The target is the Chordopoxvirus fusion protein.

Target sequence: MLNTLSIAETQKRTEELLLRLSENQRDMRKELKETRKQVGGLSMTVGYGLEDRAYKAMPGLLQRDFGIEVTSRLTRKFVRDNKGSDIEINIVGDGLRKNQKILIAGESKSQLSKNDIDRFIKKKLNRLEGIFPDIFPVLITFMIAQPDVEDYAKEKGIALYYSYDL

Starting nanobody, numbered sequentially along the chain: QVQLQESGGGLVQAGGSLRLSCTTSGFTSGANVVSWFRQAPGEEREFVGAIAVWTGATYYADSVKGRFTISRDNAKNTFYLQMNSLKTEDTAVYYCAATNWFIVSEQYMQYWGQGTQVTVSS

All structures and binding outcomes here are computed predictions, untested by experiment.

## Round 1: W101L

What happens when W101L puts leucine in the binder's CDR3 loop?

Result: The variant ranks far lower, so the starting design remains the parent sequence. W101 rests against target F66, F136 and G157, whereas the leucine variant cannot be placed reliably. Leucine probably covers too little of this aromatic patch.

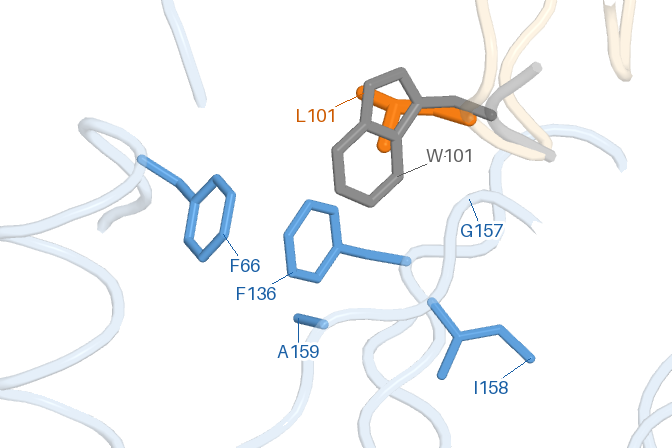
W101L is shown with the old side chain gray, the new one orange, and target residues including F66, F136 and G157 blue. Throughout, dashed lines are the polar contacts of just the one model drawn; the text counts only contacts that most of the models share.

## Round 2: W54S

How does the binder respond to W54S in CDR2?

Result: It is predicted to bind better, and the change is kept. W54 only grazes target N126 and K156, while serine hydrogen-bonds to N126. A small hydroxyl seems to suit this polar helical surface better than a bulky ring.

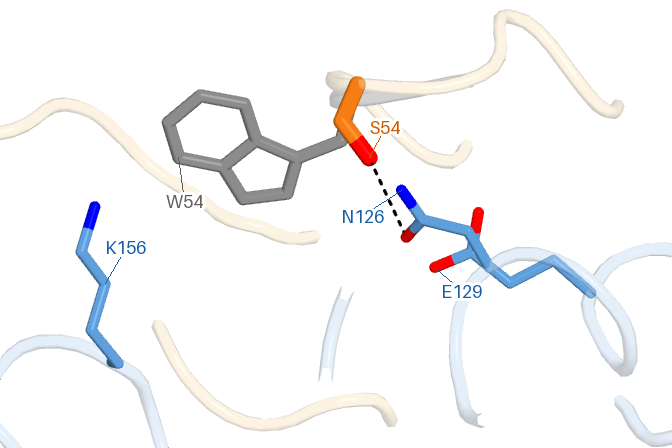
W54S appears beside target N126, E129 and K156.

## Round 3: Y108E

What does a negative charge in CDR3, from Y108E, do?

Result: The change is predicted to weaken binding greatly and is dropped. Y108 lies against target R97 and F136, but glutamate yields no dependable model of the complex. Although an acid could pair with arginine, losing the ring's packing likely costs more.

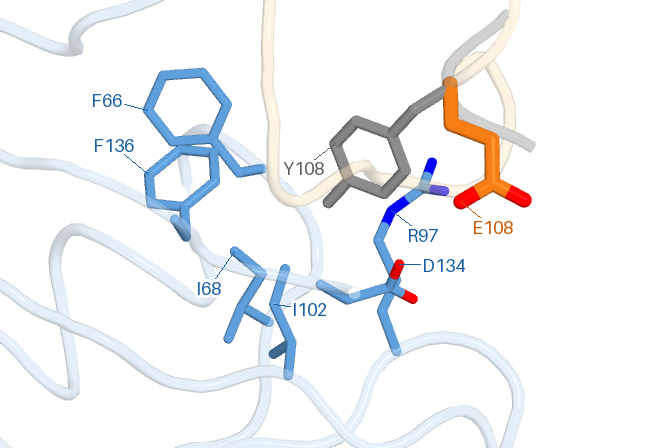
Y108E is overlaid on the parent's pose near target R97 and F136.

## Round 4: S105D

How does S105D, also in CDR3, compare with the parent sequence?

Result: It ranks far lower, and serine stays. S105 hydrogen-bonds to target D134. With aspartate the binder sits differently, D105 touching target R26 and forming a salt bridge with target R29. Repulsion from D134 may disfavor the original arrangement.

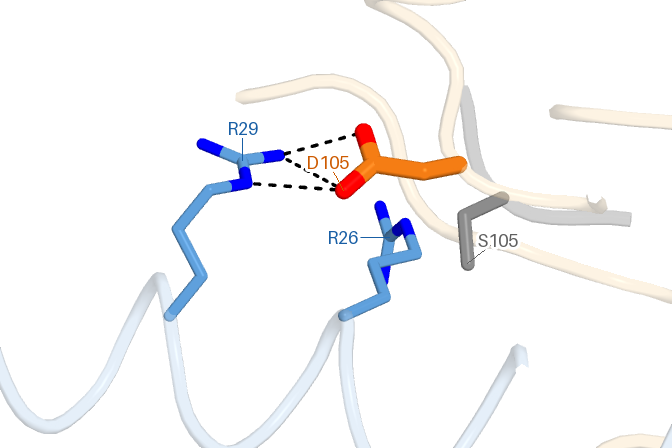
S105D is shown by target R26 and R29, with the parent overlaid on the variant's pose.

## Round 5: Y59D

What follows from Y59D in CDR2?

Result: A much weaker binder is expected, so tyrosine remains. Y59 leans on target P133, and with aspartate no convincing bound structure emerges. Aromatic rings pack well on proline, a contact that a short acid probably cannot replace.

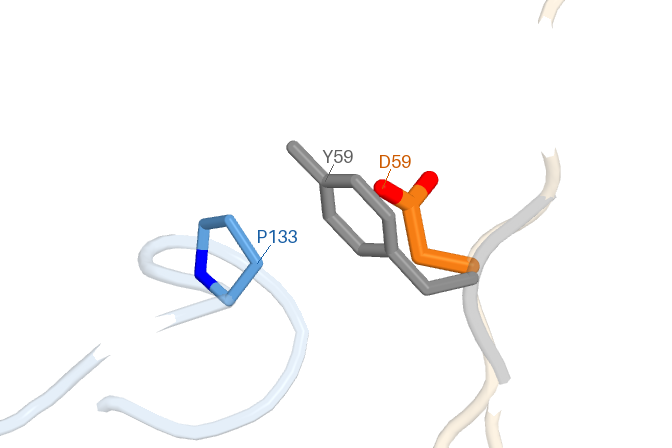
Y59D is superimposed on the parent's pose beside target P133.

## Round 6: I103L

Does moving a side-chain branch with I103L matter in CDR3?

Result: The variant is predicted to bind far worse and is set aside. I103 contacts target strand residues I102 and D134, while leucine leaves the binder's placement uncertain. Shape may matter, but the contacts do not explain so large an effect.

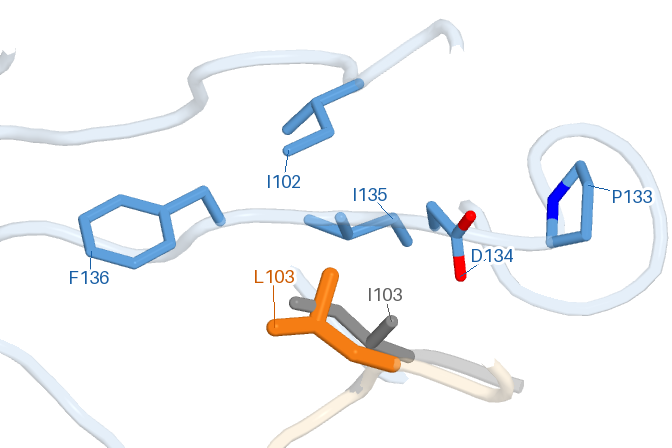
I103L is drawn with target I102, D134 and F136.

## Round 7: S105H

How does histidine fare in CDR3 with S105H?

Result: The design ranks lower, and the parent sequence stands. H105 keeps the hydrogen bond to target D134, adds one to target Q100 and packs against both. These added contacts do not account for the decline, though the larger ring might strain the loop.

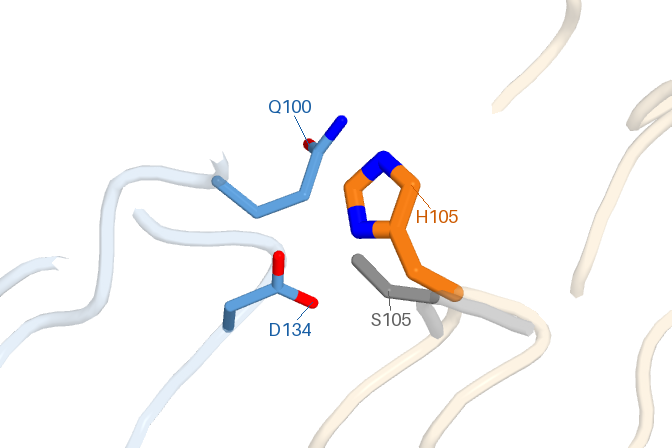
S105H sits next to target Q100 and D134.

## Round 8: N100D

What is the effect of N100D, which turns a CDR3 amide into an acid?

Result: Predicted binding is far worse, so N100 is retained. Its side chain hydrogen-bonds to the backbone of target K154 and E155, and its backbone pairs with target G157. The aspartate variant has no trustworthy placement, plausibly because it cannot donate hydrogen bonds to carbonyls at this helix end.

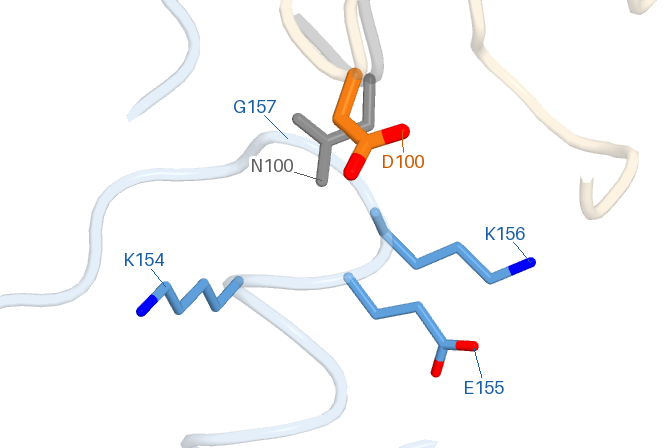
N100D is laid onto the parent's pose by target K154, E155 and G157.

## Round 9: N100L

What about a nonpolar residue at the same position, with N100L?

Result: This change is predicted to weaken binding and is not kept. Leucine loses the hydrogen bonds and merely brushes target K154 through G157. The penalty is smaller than with aspartate, suggesting that negative charge adds a cost of its own.

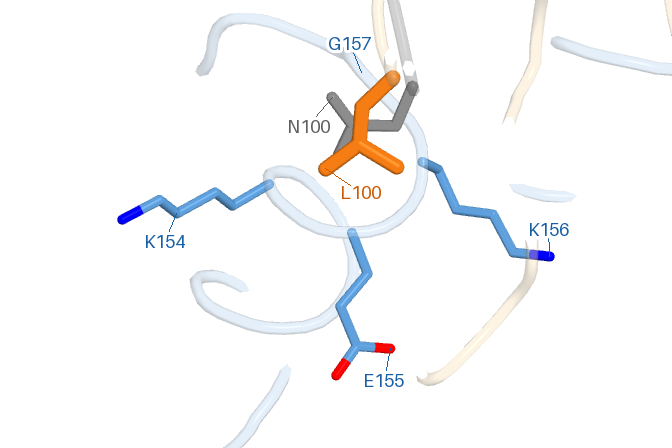
N100L is pictured with target K154 through G157.

## Round 10: N32W

How does N32W in CDR1 affect the design?

Result: It ranks far below the parent sequence and is discarded. N32 hydrogen-bonds to the backbone of target K156, whereas tryptophan gives no reliable complex. The large ring probably sacrifices that bond and crowds the site.

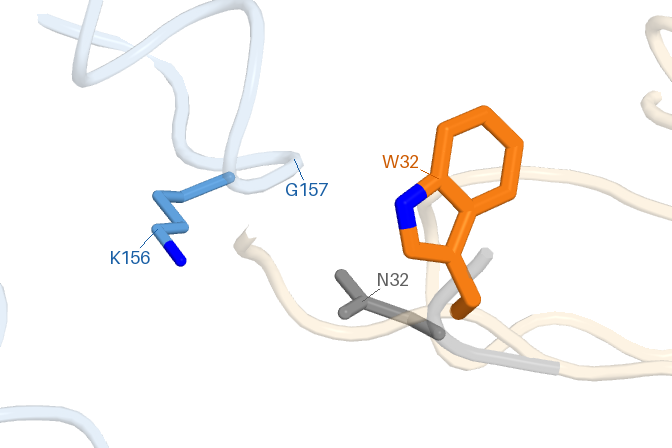
N32W is overlaid on the parent's pose near target K156 and G157.

## Round 11: V104M

What happens when V104M lengthens a CDR3 side chain?

Result: The variant is expected to be a much weaker binder, and valine stays. V104 nestles against target P133, and its backbone hydrogen-bonds to P133 and D134. Methionine leaves the binding mode unresolved, perhaps because compact, branched valine helps hold that backbone in position.

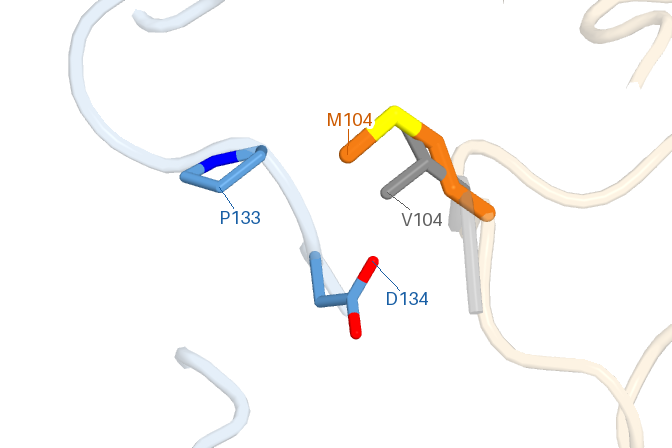
V104M appears with target P133 and D134.

## Round 12: Y108W

What does a larger aromatic ring do in CDR3, with Y108W?

Result: The change is predicted to strengthen binding and joins W54S in the parent sequence. Tryptophan preserves tyrosine's contacts with target R97 and F136 and also reaches target F66, I68 and I102. Its broader ring likely covers this hydrophobic patch more fully.

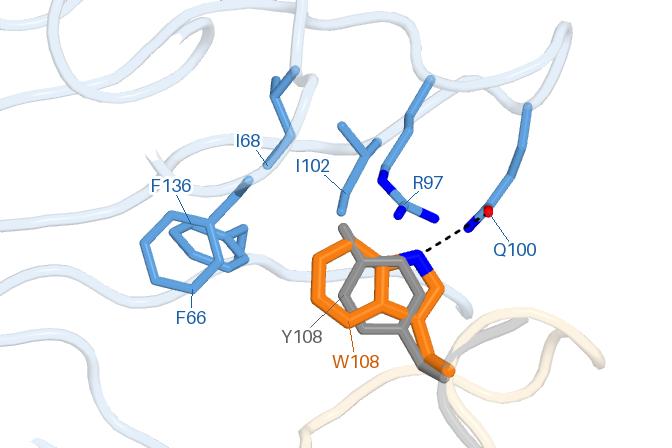
Y108W is shown among target F66, I68, R97, I102 and F136.

## Round 13: I103A

How does shortening a CDR3 side chain with I103A play out?

Result: The variant ranks higher and becomes the parent sequence. Alanine still touches target D134 but gives up target I102, and binder F102 no longer packs against target I135. Lost contacts do not explain the gain, although a smaller residue may let the loop settle more easily.

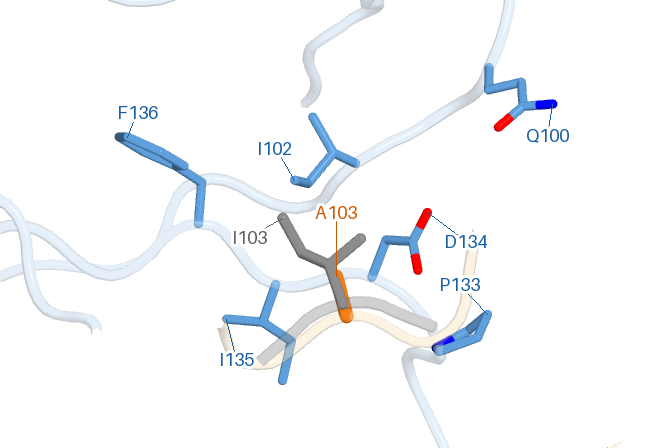
I103A is drawn beside target I102, D134 and I135.

## Round 14: A103R

What comes of placing a long, positive side chain there with A103R?

Result: The design is predicted to bind far worse, so alanine is retained. Beyond alanine's contact with target D134, arginine reaches target I102 and F136 and hydrogen-bonds to the backbone of target I135 and G157. However, binder N32 and S54 lose their hydrogen bonds to target K156 and N126, and binder W101 loses contact with target F66. Making room for arginine apparently disturbs all three binding loops.

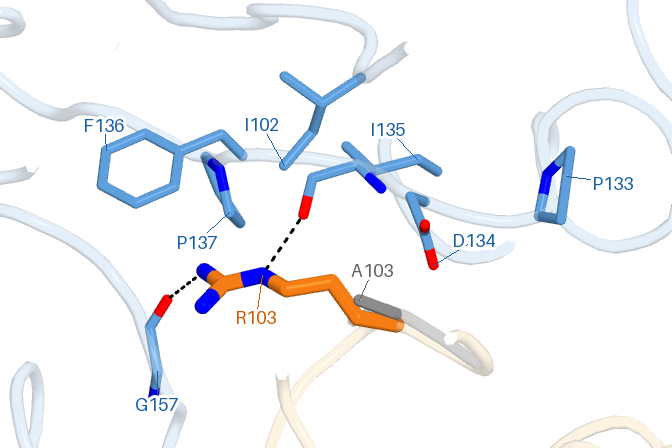
A103R is pictured with target I102, D134, I135, F136 and G157.

## Round 15: V104R

How does arginine fare at the neighboring position, with V104R?

Result: It ranks far lower, leaving the parent sequence unchanged. Valine packs against target P133 and makes backbone hydrogen bonds to P133 and D134, while arginine produces no credible bound arrangement. As with methionine, a long, flexible side chain seems ill suited to this close approach.

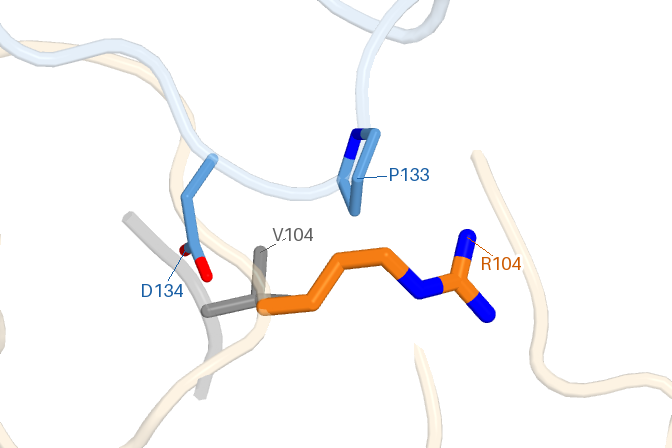
V104R is shown next to target P133 and D134.

## The resulting design

The best design overall carries W54S+I103A+Y108W. It is predicted to bind far better than the starting nanobody, and its interface is modelled with confidence.

Final sequence: QVQLQESGGGLVQAGGSLRLSCTTSGFTSGANVVSWFRQAPGEEREFVGAIAVSTGATYYADSVKGRFTISRDNAKNTFYLQMNSLKTEDTAVYYCAATNWFAVSEQWMQYWGQGTQVTVSS

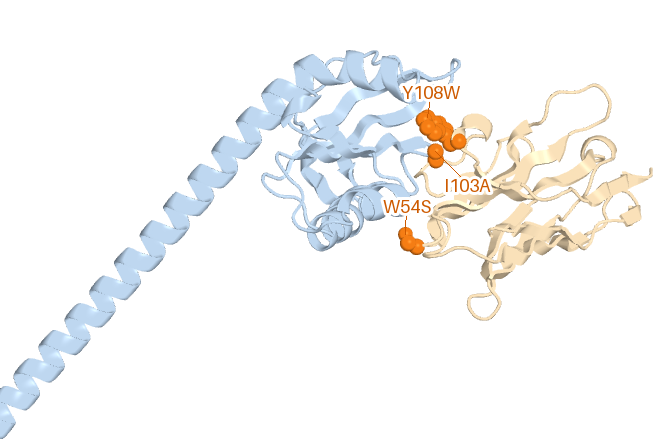
The whole complex shows the target in pale blue and the binder in pale orange, with the side chains of W54S+I103A+Y108W as orange spheres.

## What this target wants from a binder

The predictions favor an interface carried mainly by CDR3, with large aromatic residues over the target's hydrophobic surface. In the final model, binder W101 covers target F66, F136 and G157, while binder W108 meets target I68, R97, I102 and F136. Binder F102 lies against target I121, L125 and P137, although no round varies it.

Between these rings, compact side chains are preferred. Binder A103, V104 and S105 run along target P133 and D134, with V104 and S105 supplying hydrogen bonds. Outside CDR3, the models favor binder S54 beside target N126, binder Y59 against target P133, and binder N32 bonded to the backbone of target K156. Asparagine also outranks aspartate and leucine at binder position 100, though its earlier contacts are absent from the final model.

The predictions argue against acids at binder positions 59, 100, 105 and 108, leucine at 101 or 103, and longer or bulkier residues at 32 and 103 through 105. Extra contacts alone are a poor guide: S105H and A103R both add some locally yet rank lower, while I103A gives some up and ranks higher.